# Designing a minibinder against an HNH nuclease domain

The surface this binder covers is a hydrophobic patch beside a long loop that carries nonpolar and charged side chains. It belongs to an HNH nuclease domain-containing protein from Gammaproteobacteria. The 91-residue minibinder lays its third strand along that loop, with its second helix alongside. All structures and binding effects described here are predictions, and none has been measured.

Target sequence: MEAAHLVPFAESQDDRPVNGIALTPNLHWAMDNLLIAPGPDHRWHVSPSVDALVPDSRWLCELDRQPLVLPRDPRWQPDRDALAWRLDQLRC

Starting binder: MSEEELIEEFREIAKRANGKAAFKINPEKNTATIFIIDGRVTALGSASKEDIDAIDEMEEEFAEHFENPEFVALAFKAFKEFVKEEFGLSQ

Each candidate is compared with the parent sequence, the best design up to that point. Replacements are always in the binder.

## E61M + F71L

Binder Glu61, in the second helix, rests against target Pro71 and holds Arg72 through a salt bridge and a backbone hydrogen bond. Binder Phe71, in the third helix, grazes target Ala22.

The pair is computed to be unfavorable. No reliable pose emerges, though losing the glutamate's polar contacts is a plausible cause.

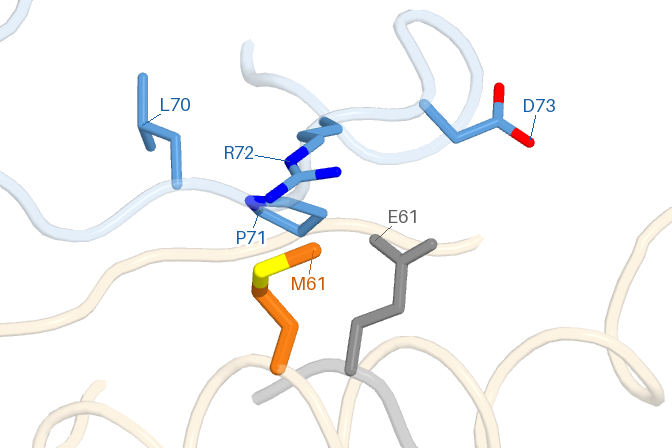
E61M near target Pro71 and Arg72, with the old side chain gray, the new one orange and target residues blue. In every panel, a dashed line is a polar contact in that particular model; only those that persist from model to model count as bonds in the text.

## F62Y

Binder Phe62, in the second helix, lies against target Pro71. Tyrosine here is disfavored by the calculation. The binder cannot be placed confidently, perhaps because the added hydroxyl suits this nonpolar contact poorly.

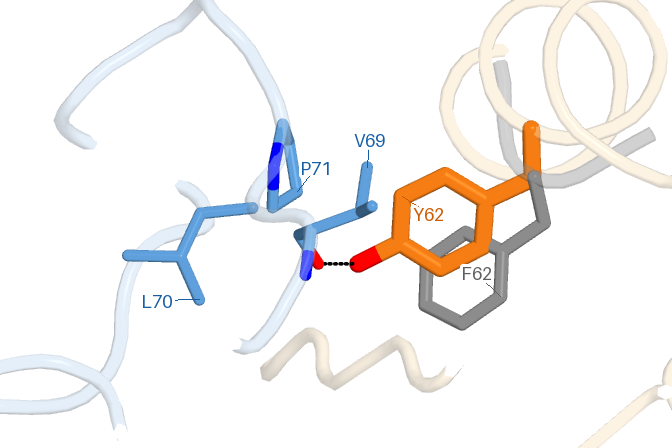
F62Y beside target Val69, Leu70 and Pro71.

## F10V + I37H

Binder Phe10, in the first helix, has no consistent target contact, while second-strand Ile37 touches target Leu27 and Leu63.

The computed effect is neutral, so the parent sequence stays. His37 retains only the Leu63 contact, and binder Thr42 loses its hydrogen bond to target Trp44. Why these losses cost so little is unclear.

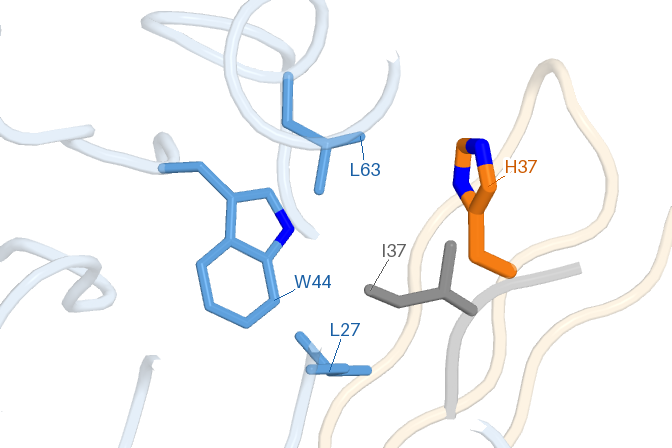
I37H among target Leu27, Trp44 and Leu63.

## F35T + H65Y

On the binder's second strand, Phe35 meets target Met31, Pro38 and Trp44. In its second helix, His65 leans on target Val69.

This candidate is favored by the calculation and becomes the parent sequence. In a shifted pose, Thr35 touches only Trp44, while Tyr65 keeps Val69 and hydrogen-bonds to the backbone of target Leu70. Binder Glu61 also reaches the backbone of target Asp73. These bonds may outweigh the lost packing, but neither replacement can be credited alone.

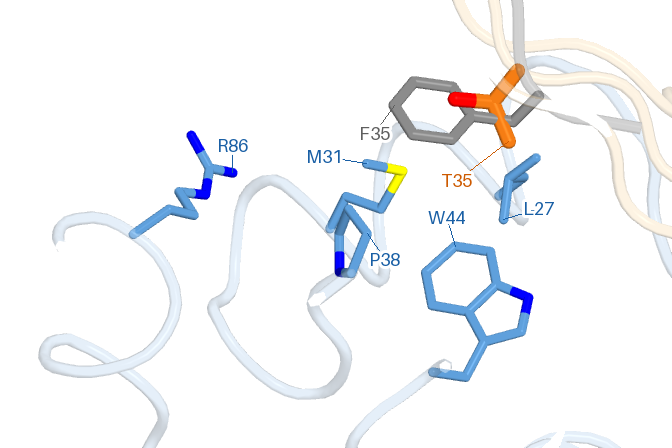
F35T facing target Met31, Pro38 and Trp44.

## G19T + T42M

Binder Gly19, in a loop, skims target Leu23 and Thr24. Third-strand Thr42 hydrogen-bonds to target Trp44, touches Leu68 and pairs backbones with Val69.

Together the replacements are computed to be unfavorable. Thr19 gains hydrogen bonds to target Thr24 and Asn26. Met42 keeps the backbone pairing and reaches target Leu63, but gives up the Trp44 hydrogen bond, which may matter more in this setting.

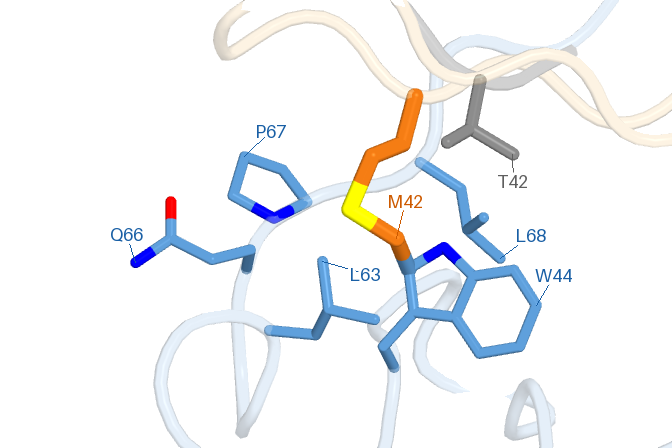
T42M near target Trp44, Leu63 and Leu68.

## K20D + F71Q

Binder Lys20, on the first strand, brushes target Thr24, and binder Phe71 now lacks a steady partner.

The calculation finds little difference, and neither replacement is kept. Asp20 touches target Asn26 and hydrogen-bonds to the Leu27 backbone, a gain possibly offset by stripping water from the carboxylate.

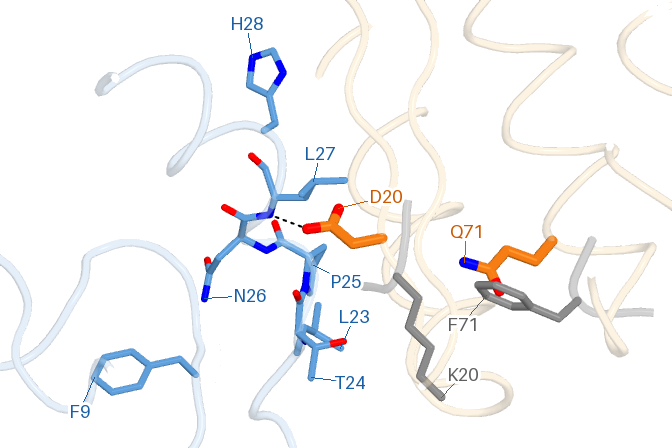
K20D + F71Q with target residues including Thr24, Asn26 and Leu27.

## V41W

Binder Val41, on the third strand, makes only glancing contact with target Val69. Tryptophan is strongly disfavored by the calculation, leaving no dependable pose. Valine suits strands, and a bulky indole may disturb this one just where it pairs with the target.

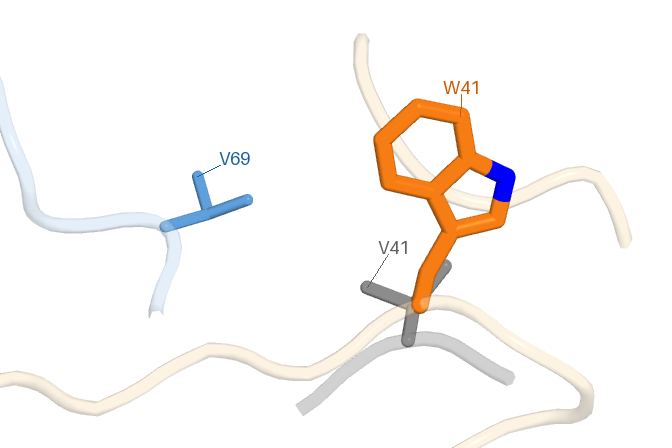
V41W next to target Val69.

## F10Y

This replacement adds a hydroxyl to binder Phe10, which has no lasting target contact. It is computed to be neutral and is not retained. The pose shifts, but Tyr10 finds no partner either, which probably explains the indifference.

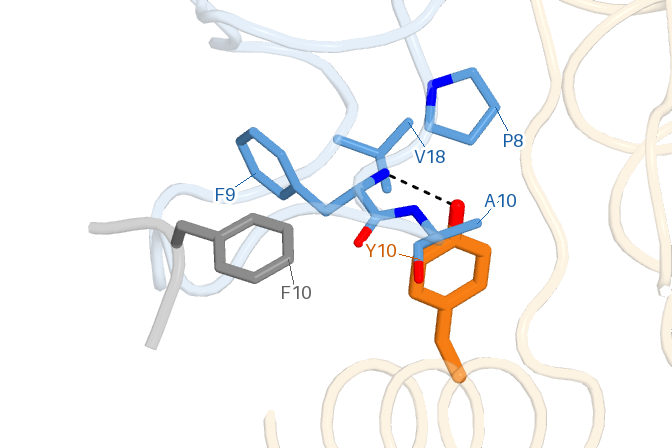
F10Y near target Pro8 and Phe9, with the old binder overlaid on the new pose.

## M58F

Binder Met58, in the second helix, sits against target Pro71 and Trp76. Phenylalanine is neither favored nor disfavored, so methionine stays. The ring touches the same residues in an adjusted pose, suggesting that either large nonpolar side chain serves.

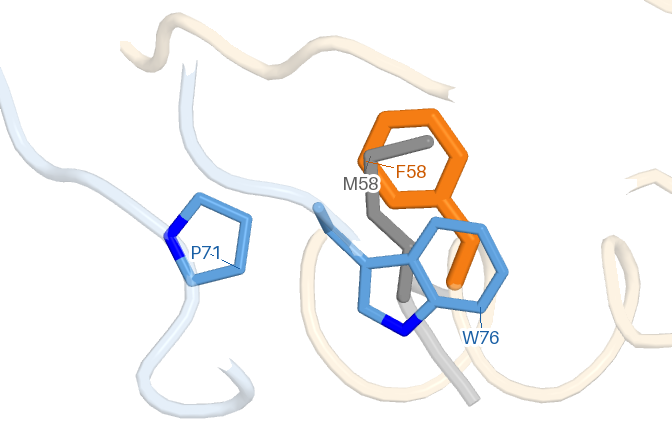
M58F beside target Pro71 and Trp76, with the old binder overlaid on the new pose.

## M1L + F62W

The binder's terminal Met1 has no regular target contact, and its Phe62 now only grazes target Pro71.

This candidate is computed to be strongly unfavorable and has no trustworthy pose. Alongside F62Y, it suggests limited room at position 62, although M1L may contribute.

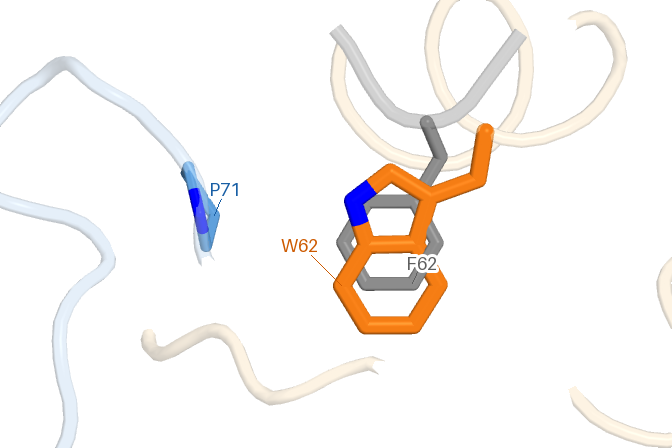
F62W near target Pro71, with the variant overlaid on the earlier design's pose.

## L44I

Binder Leu44, on the third strand, touches target Pro38 and Pro78 and pairs backbones with Val69.

Isoleucine is computed to be favorable and is carried forward. It preserves those contacts and adds target Leu68 and Leu70, while a shift brings binder Leu74 against target Leu23. Its beta-branched shape probably both suits the strand and fills the hydrophobic patch better.

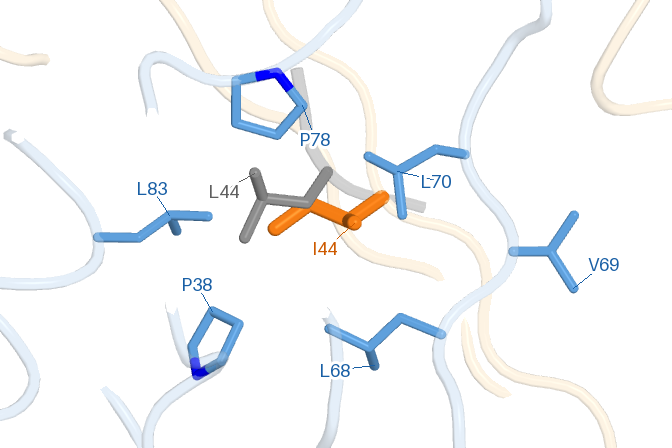
L44I among target Pro38, Leu68, Leu70 and Pro78.

## G19L + E57D

Binder Gly19 lightly touches target Thr24. Second-helix Glu57 forms a salt bridge with target Arg75, but lies near the similarly charged Asp73.

The combination is disfavored by the calculation. Leu19 makes little contact, while Asp57 keeps the bridge, avoids Asp73 and touches target Trp76. These contacts do not explain the result.

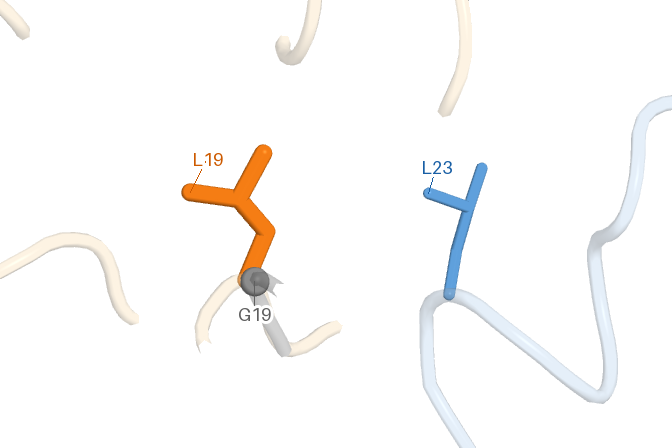
G19L beside target Leu23.

## M58G + F82W

Binder Met58 now rests on target Trp76, while Phe82, in the binder's third helix, has no steady target partner.

The pair is computed to be highly unfavorable, and the binder's placement becomes uncertain. Glycine removes a packing side chain and tends to destabilize helices, though the larger Trp82 could also disturb the fold.

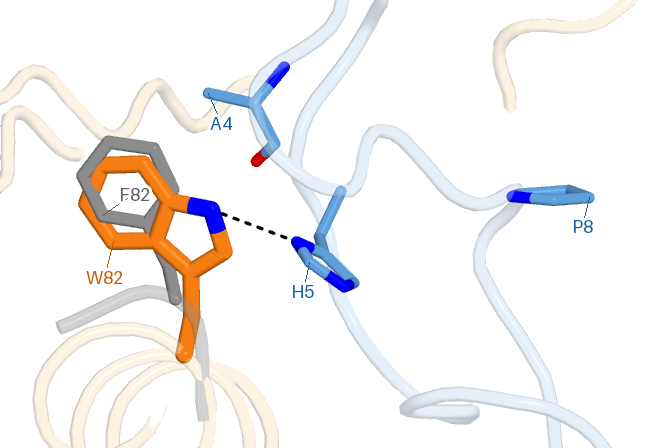
F82W near target Ala4, His5 and Pro8.

## I25G + E61V

Binder Ile25, on the first strand, makes no consistent target contact. Binder Glu61 touches target Pro71 and hydrogen-bonds to the backbones of Arg72 and Asp73.

These replacements are heavily disfavored by the calculation, with no reliable pose. Valine's side chain cannot make those bonds, and glycine may loosen the sheet, so either could be responsible.

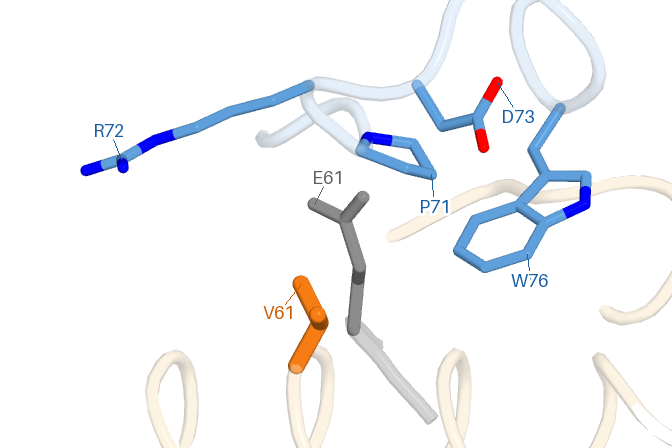
E61V beside target Pro71, Arg72 and Asp73.

## R16Y + E57F

Binder Arg16, in the first helix, lacks a stable target contact, whereas binder Glu57 pairs with target Arg75.

The outcome is computed to be strongly unfavorable. Phe57 trades the salt bridge for contact with target Trp76. As the pose shifts, binder Ala47 and Asp51 leave that tryptophan and binder Ser46 leaves target Pro78, suggesting that the new ring displaces useful packing.

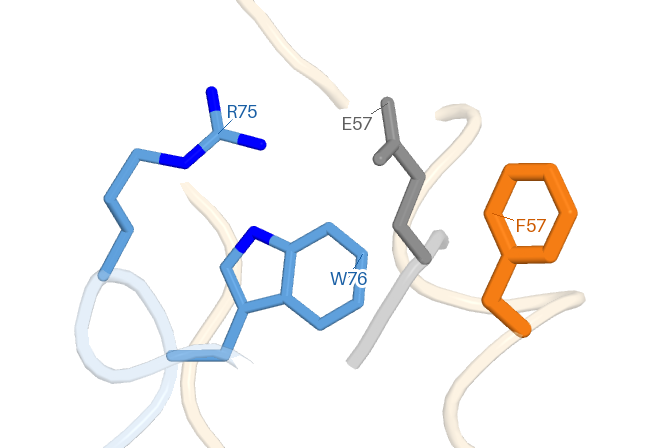
E57F next to target Arg75 and Trp76.

## S46R + A54L

Binder Ser46, on the third strand, pairs backbones with target Trp76 and touches Pro78. Ala54, in a binder loop, also meets Trp76.

Enlarging both is disfavored by the calculation. Their contacts persist, and Arg46 adds a hydrogen bond to the backbone of target Gln77. The pose moves, but the contacts offer no clear explanation.

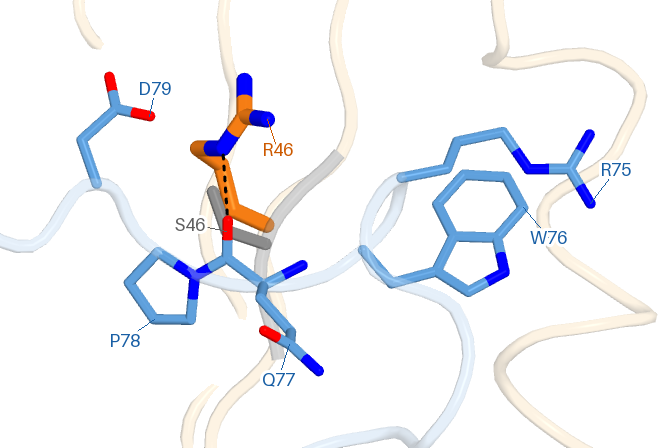
S46R along target Trp76, Gln77 and Pro78.

## K24S + T42S

Binder Lys24, on the first strand, forms a salt bridge with target Asp32 but sits near the positive Arg86. Binder Thr42 engages target Trp44, Leu68 and Val69.

The two serines are favored by the calculation and are kept. Ser42 preserves threonine's contacts, including the Trp44 hydrogen bond. Ser24 has no steady partner, and binder Phe71 and Leu74 leave target Leu23. Relief of repulsion from Arg86 may help, although the replacements' effects cannot be separated.

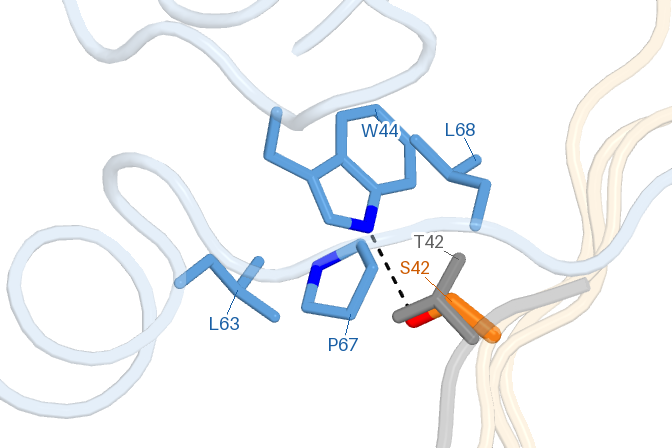
T42S near target Trp44 and Leu68.

## A22S + A47P

On the binder's first strand, Ala22 lies against target Leu27 and His28. On its third, Ala47 meets target Trp76.

This candidate is strongly disfavored by the calculation. Ser22 keeps its neighbors, but Pro47 scarcely reaches Trp76, and binder Glu61 loses its bond to the backbone of target Asp73. Proline, lacking a backbone NH, may distort the strand.

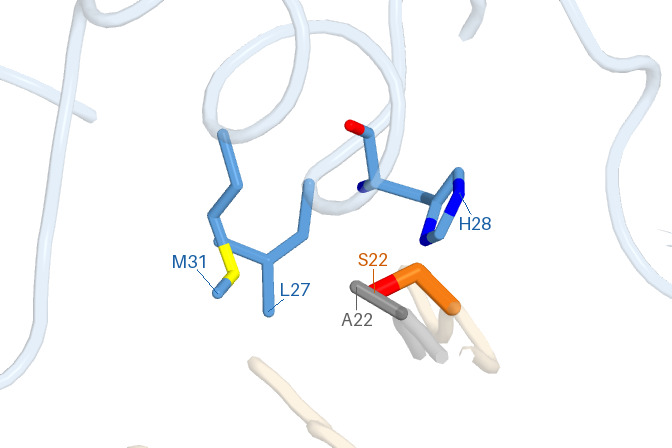
A22S facing target Leu27, His28 and Met31.

## The resulting design

The best design carries K24S + F35T + T42S + L44I + H65Y. It is computed to be far more favorable than the start, with moderate confidence in its predicted interface.

Final binder: MSEEELIEEFREIAKRANGKAAFSINPEKNTATITIIDGRVSAIGSASKEDIDAIDEMEEEFAEYFENPEFVALAFKAFKEFVKEEFGLSQ

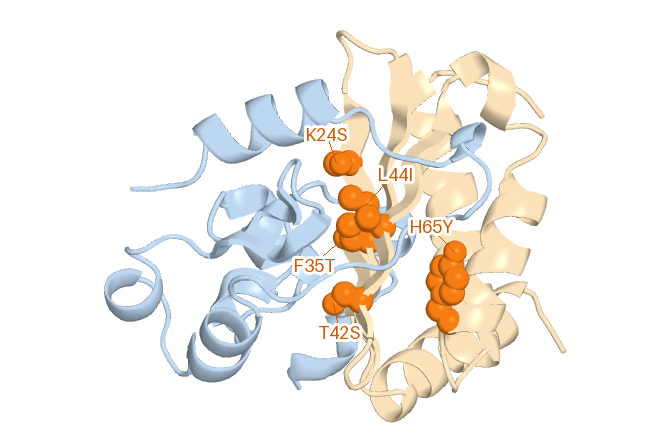
The final complex, with the target pale blue, the binder pale orange and side chains that differ from the start as orange spheres.

## What this target wants from a binder

The predictions favor a strand whose backbone, at binder positions 42, 44 and 46, pairs with target Val69 and Trp76. Isoleucine at 44, against target Pro38, Leu68, Leu70 and Pro78, is the only gain isolated to one replacement. A small hydroxyl side chain at 42 appears to suit target Trp44.

In the binder's second helix, the favored pattern is Glu57 facing target Arg75, a large nonpolar residue at 58 on target Trp76, and Glu61 and Tyr65 hydrogen-bonding to the target loop's backbone. Binder Tyr65, Thr35, Ser24 and Ser42 are supported only as members of pairs.

The predictions argue against tryptophan at binder position 41 and larger rings than phenylalanine at 62. With less certainty, because the replacements come in pairs, they also discourage nonpolar residues at 57 or 61, added bulk at 46 and 54, and new glycines or prolines within strands and helices.